The binder covered a mostly helical surface of the large ribosomal subunit protein uL22c, where leucines, an isoleucine and several tyrosines lay among glutamates and lysines.

Target sequence: MLKKKKTEVYASGQHISISDDKARRIIDQIRGRSYEETLIILELMSYRACYPILKLVYSAASNARCILGSDKANLVISKAEVNKGTTRKKFQTRARGRSSAIKKATCHITIVVKDISLDEYEDMYPVK

Starting minibinder, 64 residues: DDDDEDDRMRYEILLEIFEVAIKKGYKEYAEKQYEKLLELIEESDAFSDEDLEYIESIHEESLQ

The predicted pose of the binder on its target:
């Protein structure tokens, strides 16, 4: 009897300091791509907002290596979701020693990677 | 400490990009990533001469 085997892992980031619209535009560029292509694309884009996403992608791949024993070359971005977060307040120092609050959008991002080399079912009698 | 952790994560990401660029034969892009790695190691207190020697060895192998 075959059992379904874990082939996906994720990483999520909470309260990331980018708008959900900007995050979605970046995420749309990487959804469905291989991990290696995703690294190249995000670094090539060079946007300030790409680095939090790049860190999440890296973390998801590290989780896959740790939990699944995966080769990073076999990973793809299988799912990527953005949810609107709370608005954060940031204080900016102004003349005369006063500070002012600036509202900044945040979002929550979840990156799921899948190891395409793994069977989704494991044998019940593994061969050494 | 937090700055060192972030610099270490940035290094790991850049190193992976450098290695992927070498693997795929993107020589000019790989050289650009190598320059970013050198700059990060030079500007940050998180790194030692061993880190520099390591990336130099990878770079030298990529030129063969």
């Amino acid at each position: 009897m075959l059992k379904k085997k874990k082939t996906e892992v994720y990483a999520s980031g909470q309260h990331i300091s980018i708008s959900d619209d900007k995050a979605r535009r970046i995420i749309d560029q990487i959804r469905g791509r291989s991990y290696e292509e995703t690294l190249i694309i995000l670094e090539l884009m060079s946007y300030r907002a790409c680095y939090p996403i790049l860190k999440l992608v890296y973390s998801a791949a590290s989780n896959a290596r740790c939990i699944l024993g995966s080769d990073k070359a076999n990973l793809v971005i299988s799912k990527a979701e953005v949810n609107k977060g709370t608005t954060r307040k940031k204080f900016q120092t102004r003349a005369r020693g006063r500070s002012s609050a600036i509202k900044k959008a945040t979002c929550h991002i979840t990156i799921v990677v899948k190891d395409i080399s793994l069977d989704e079912y494991e044998d019940m009698y593994p061969v050494k | 400490d937090d700055d060192d952790e972030d610099d270490r994560m940035r290094y790991e990401i850049l190193l992976e990009i450098f290695e992927v660029a070498i693997k795929k034969g993107y020589k000019e892009y790989a050289e650009k990533q190598y320059e970013k790695l050198l700059e990060l190691i030079e500007e940050s207190d998180a790194f030692s001469d061993e880190d520099l020697e390591y990336i130099e060895s990878i770079h030298e192998e990529s030129l063969q």

The binder's first helix ran across this surface, while a loop and its second helix met the target's I40, E43 and L44. All structures and binding changes described here were predicted by computation, not observed in experiments.

## Variant 1: K36R

Mutation K36R, in the binder's second helix, was computed to be neutral. Arginine kept lysine's salt bridge to the target's E43 and also rested against that residue, to no evident benefit. The starting design remained the running best.

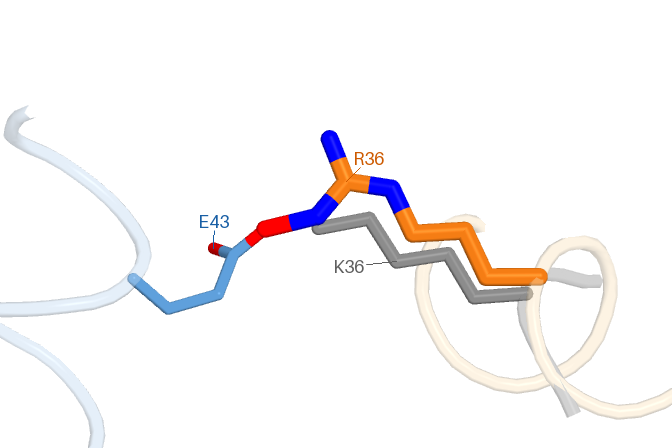
K36R beside target E43, with the old side chain gray, the new one orange and target residues blue. Throughout, dashed lines are the polar contacts of just the one model drawn; the text counts only contacts that most of the models share.

## Variant 2: Y29V

On the same helix, Y29V left predicted binding about the same. Tyrosine had covered the target's I40 and L44, which valine only grazed, and binder D6 lost its hydrogen bond to target Y51. Binder Q33 gained packing and a hydrogen bond with target E43, perhaps compensating.

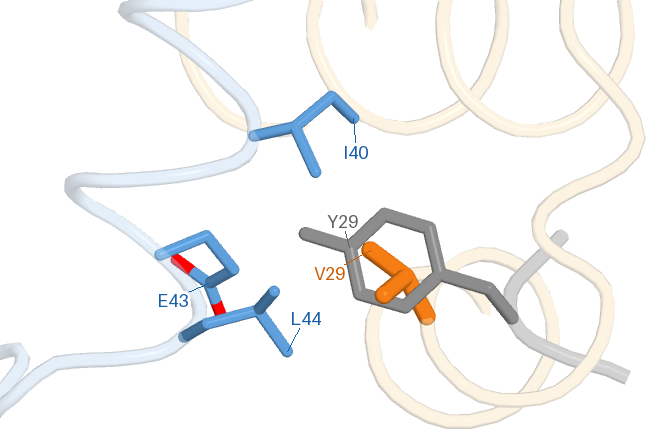
Y29V with target I40, E43 and L44.

## Variant 3: K36D

The charge reversal K36D was predicted to diminish binding. In place of a salt bridge, it put a negative charge close to the target's E43, and the two carboxylates probably repelled each other.

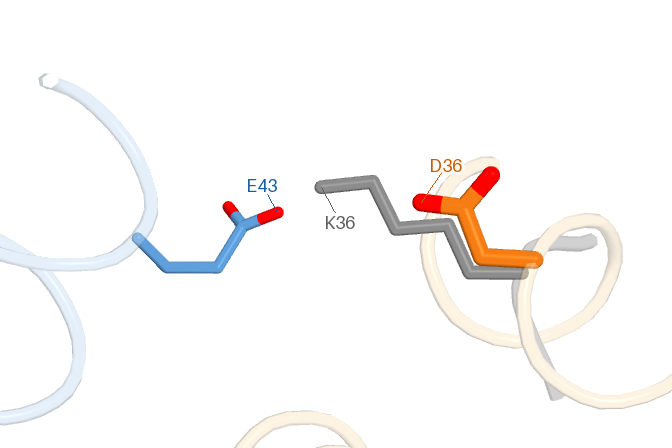
K36D next to target E43.

## Variant 4: I17L

In the first helix, I17L underperformed in silico. Leucine kept isoleucine's contacts with target L39 and E43 and added I40, while binder Y29 gained a hydrogen bond to E43. These contacts did not explain the loss, though isoleucine's branching may have fitted better.

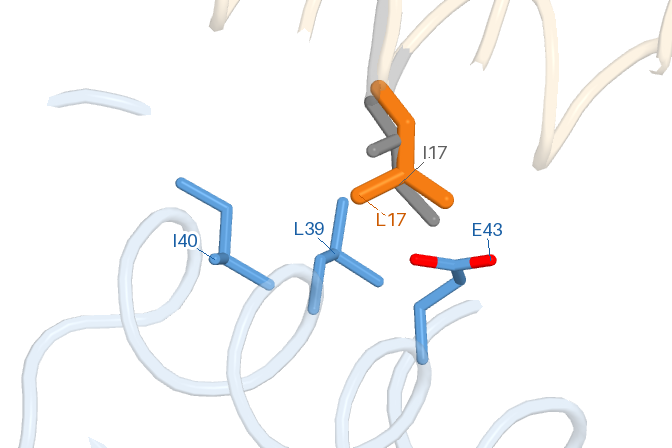
I17L among target L39, I40 and E43.

## Variant 5: I13Y

I13Y brought a large predicted loss. This first-helix isoleucine had nestled against target L54, K55 and Y58, but tyrosine kept only L54. Binder D6 also lost its hydrogen bond to target Y51, and binder E16 its packing against target Y58, suggesting that the bulky ring disturbed the helix's seating.

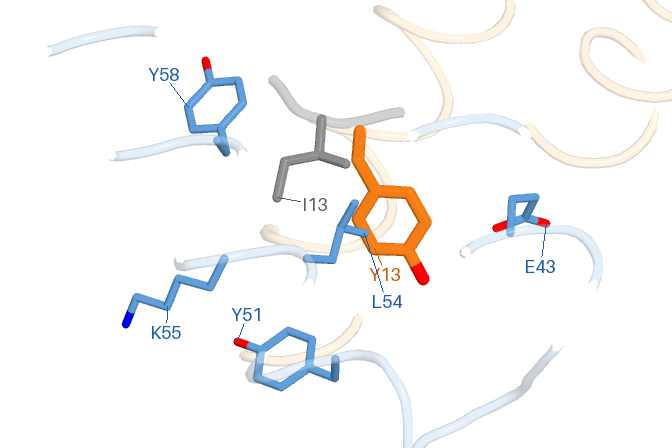
I13Y with target E43, Y51, L54, K55 and Y58.

## Variant 6: D6E

D6E, early in the first helix, was computed to be favorable. Like aspartate, glutamate made a hydrogen bond to target Y51 and a salt bridge to target K55, while binder E16 lost its packing against target K72. The contacts left the gain unexplained, although an extra methylene may have eased the geometry. This variant became the running best, and D6E was carried forward.

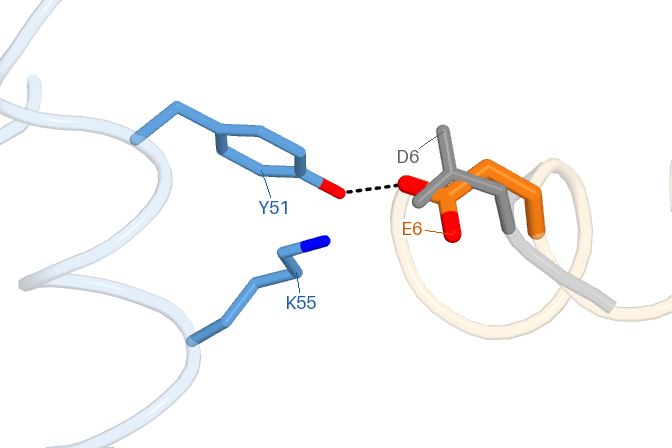
D6E beside target Y51 and K55.

## Variant 7: Y29I

Y29I performed on a par with the new running best in silico. Isoleucine gave up the hydrogen bond that tyrosine now made to the backbone of target I40, but still covered I40 and L44. An aliphatic side chain apparently sufficed on this nonpolar patch.

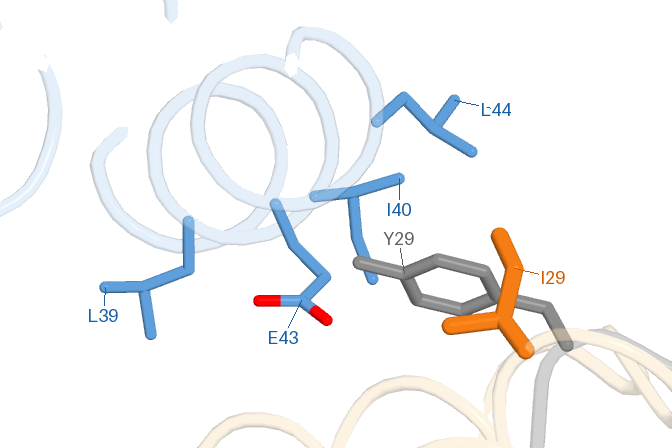
Y29I with target L39, I40, E43 and L44.

## Variant 8: Y29K

The predicted effect of Y29K was negative. Lysine lay against the target's E43, abandoning I40 and L44 along with the backbone hydrogen bond. Since valine and isoleucine had been tolerated, the likely problem was placing a charge where a hydrophobic group had been.

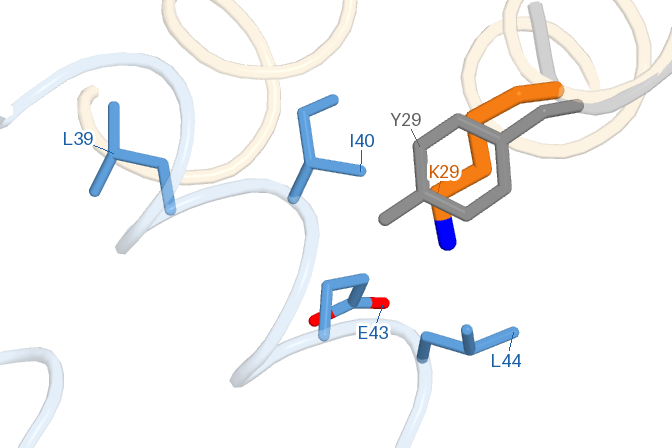
Y29K near target L39, I40, E43 and L44.

## Variant 9: L14W

L14W, in the first helix, gave neither a predicted gain nor a loss. Leucine had only brushed target E43, and tryptophan found no lasting contact. New interactions elsewhere, including a salt bridge from binder K24 to target E36, brought no net advantage, so leucine stayed.

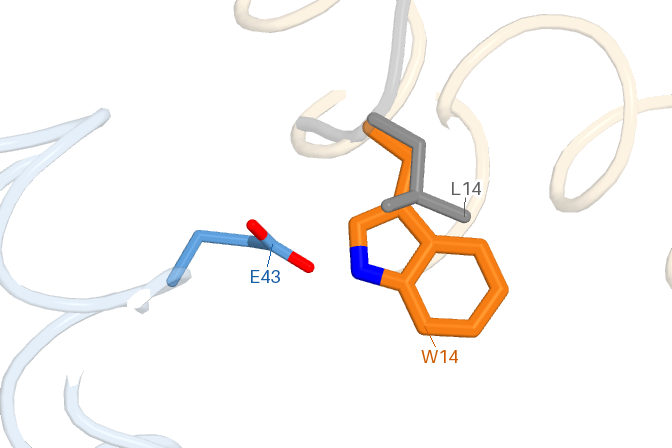
L14W and target E43.

## Variant 10: I17S

I17S was computed to be unfavorable. Serine scarcely reached target L39 and E43, against which isoleucine had packed. The small polar side chain probably left that surface poorly covered.

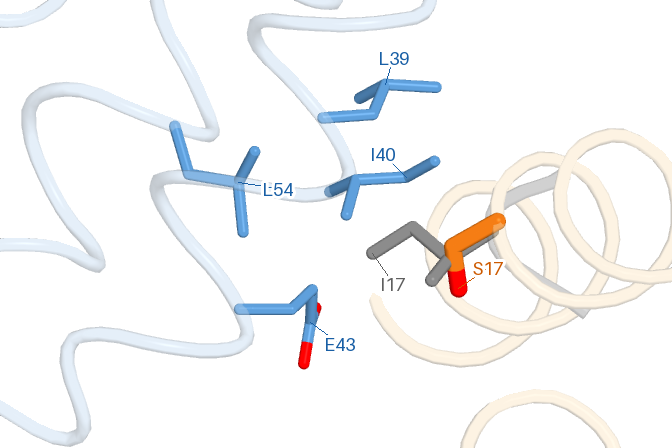
I17S with target L39, I40, E43 and L54.

## Variant 11: K36R

K36R, now alongside D6E, again left predicted binding essentially unchanged. The salt bridge to target E43 persisted, and binder Y29 gained contacts with that same glutamate. Either positive side chain seemed to serve, and lysine was retained.

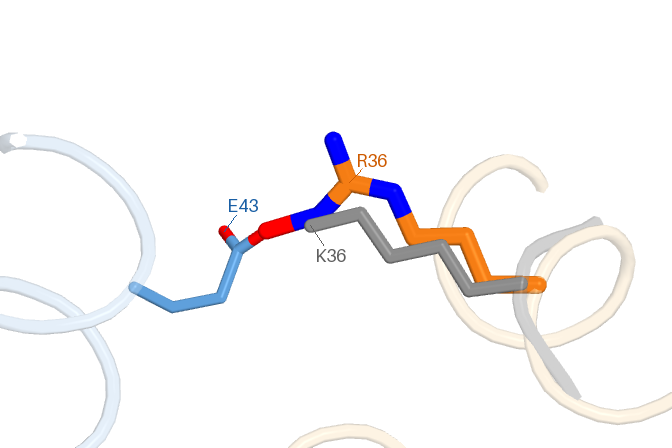
K36R shown with target E43.

## Variant 12: I17M

I17M was predicted to diminish binding sharply. Methionine preserved the contacts with target L39 and E43 and also reached L54, so lost contacts were not the explanation. With leucine and serine also disfavored, this site appeared to prefer isoleucine's compact, beta-branched shape.

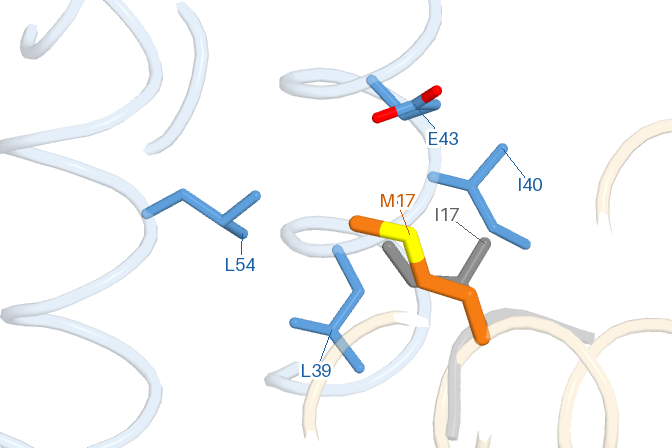
I17M among target L39, I40, E43 and L54.

## Variant 13: V20K

V20K, late in the first helix, underperformed by a wide margin in silico. Valine had sat against target E36 and I40. With lysine, the complex could not be modelled reliably, so its contacts were unknown. A long, charged chain may have been hard to accommodate beside I40, despite the nearby glutamate.

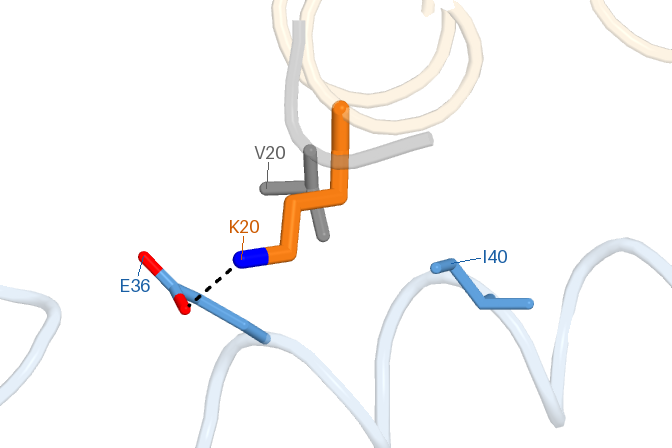
V20K with target E36 and I40.

## Variant 14: Q33N

The predicted effect of Q33N, in the second helix, was neutral. Both amides made only glancing contact with target E43, so shortening the side chain presumably sacrificed little. Glutamine stayed in the running best.

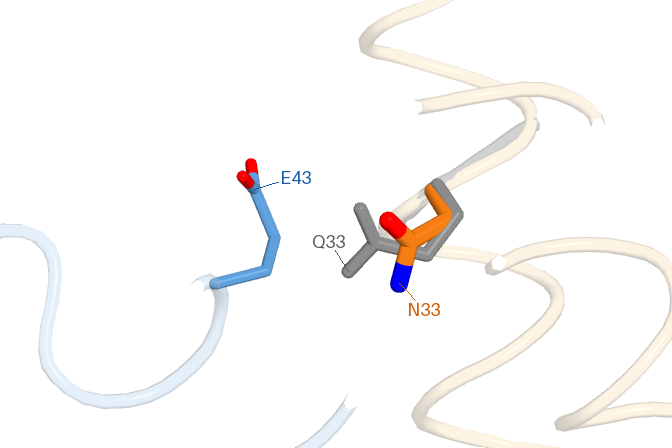
Q33N near target E43.

## Variant 15: Q33Y

At the same position, Q33Y was computed to be strongly unfavorable. Tyrosine pressed against target E43, which glutamine had merely skimmed, and binder K36 lost its salt bridge to that residue. The ring's new contact seemed to have displaced a more valuable one.

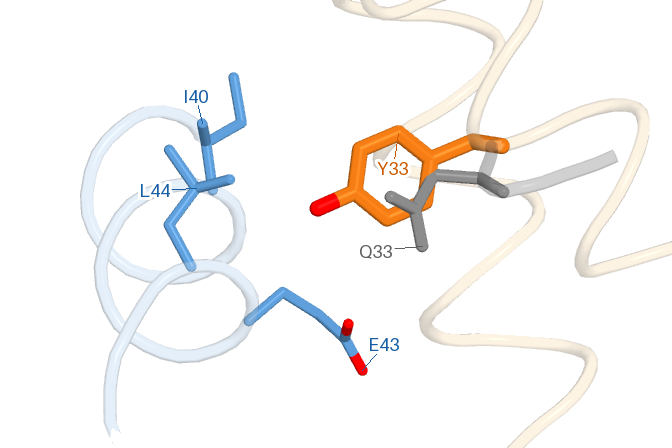
Q33Y beside target I40, E43 and L44.

## Variant 16: E16D

Back in the first helix, E16D roughly matched the running best in silico and was not kept. Aspartate lost glutamate's packing against target Y35 and L39 but held the hydrogen bond to Y35 and the salt bridge to target K72. The carboxylate appeared to matter more than chain length.

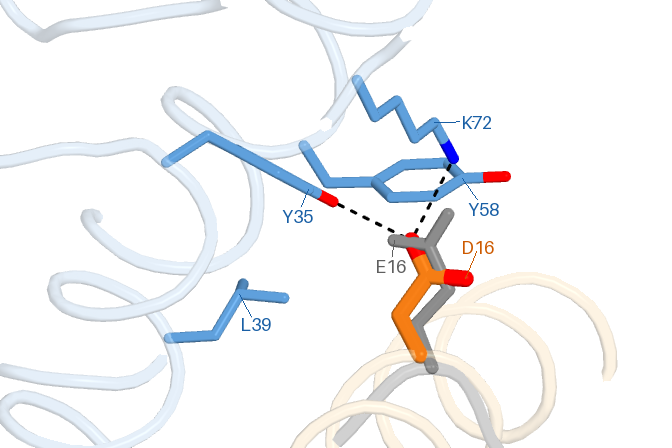
E16D with target Y35, L39, Y58 and K72.

## Variant 17: E16I

For E16I, the predicted loss was large. Isoleucine touched target L39 and K72 but could form neither the hydrogen bond nor the salt bridge, which likely accounted for much of the cost. Binder I13 and Y26 also lost their packing against target K55 and I40, respectively.

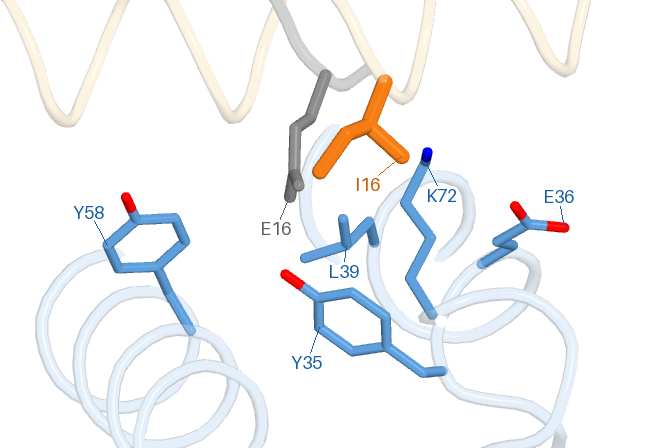
E16I among target Y35, E36, L39, Y58 and K72.

## Variant 18: R10E

R10E, a charge reversal in the first helix, was predicted to boost binding. In the running best, arginine had formed a salt bridge to target E43 and leaned on target Y51. Glutamate gave up the bridge, kept Y51, and added packing and a hydrogen bond with target Y47.

Binder L14 and I13 now reached target Y47 and Y51, respectively, and binder Y29 hydrogen-bonded to target E43. Closer engagement of the two target tyrosines plausibly outweighed the lost bridge. R10E joined D6E in the running best.

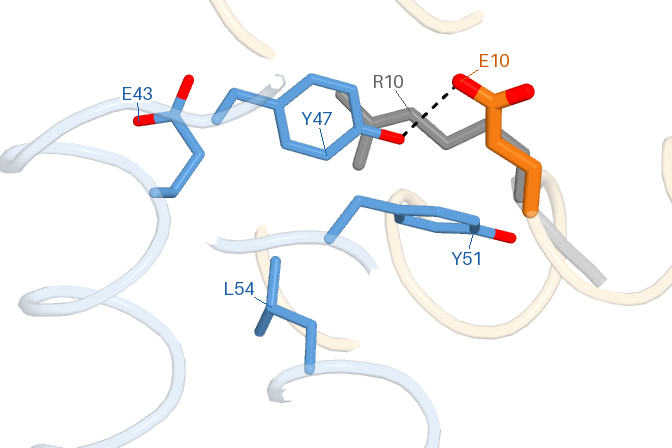
R10E with target E43, Y47, Y51 and L54.

## Variant 19: E16W

E16W had a strongly negative predicted effect. Glutamate had hydrogen-bonded to target Y35, paired with target K72 and lain against target Y58. The tryptophan variant yielded no trustworthy bound structure, but removal of the carboxylate was again a likely cause, possibly compounded by bulk.

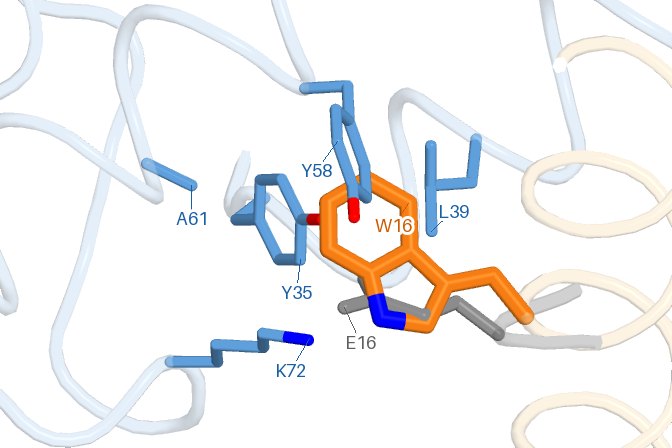
E16W with target Y35, L39, Y58, A61 and K72.

## What this target wants from a binder

The overall best design carried D6E and R10E. It outperformed the starting design in silico, and its interface was modelled with confidence.

Final sequence: DDDDEEDRMEYEILLEIFEVAIKKGYKEYAEKQYEKLLELIEESDAFSDEDLEYIESIHEESLQ

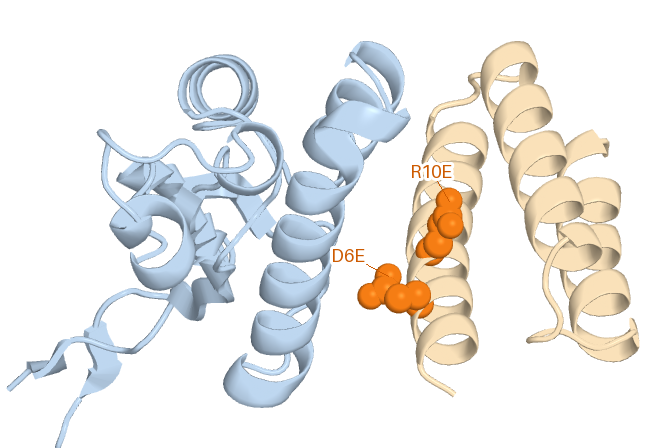
The final complex, with the target pale blue, the binder pale orange and the side chains from D6E and R10E as orange spheres.

The predictions favored a hydrophobic center of beta-branched residues on the binder's first helix: I13 against target Y51, L54, K55 and Y58, I17 against target L39 and E43, and V20 against target E36 and I40. Every replacement tried at these positions was disfavored, even leucine and methionine at 17.

Around that center, they favored acidic binder residues: glutamate at 6 facing target K55, glutamate at 10 facing target Y47 and Y51, and either carboxylate at 16 facing target Y35 and K72. On the second helix, they preferred lysine or arginine at 36, opposite target E43, and accepted tyrosine, isoleucine or valine at 29, near target I40 and L44.

The binder changes to avoid, by these predictions, were aromatic bulk at 13 or 33, lysine at 20 or 29, a negative charge at 36, and loss of the carboxylate at 16.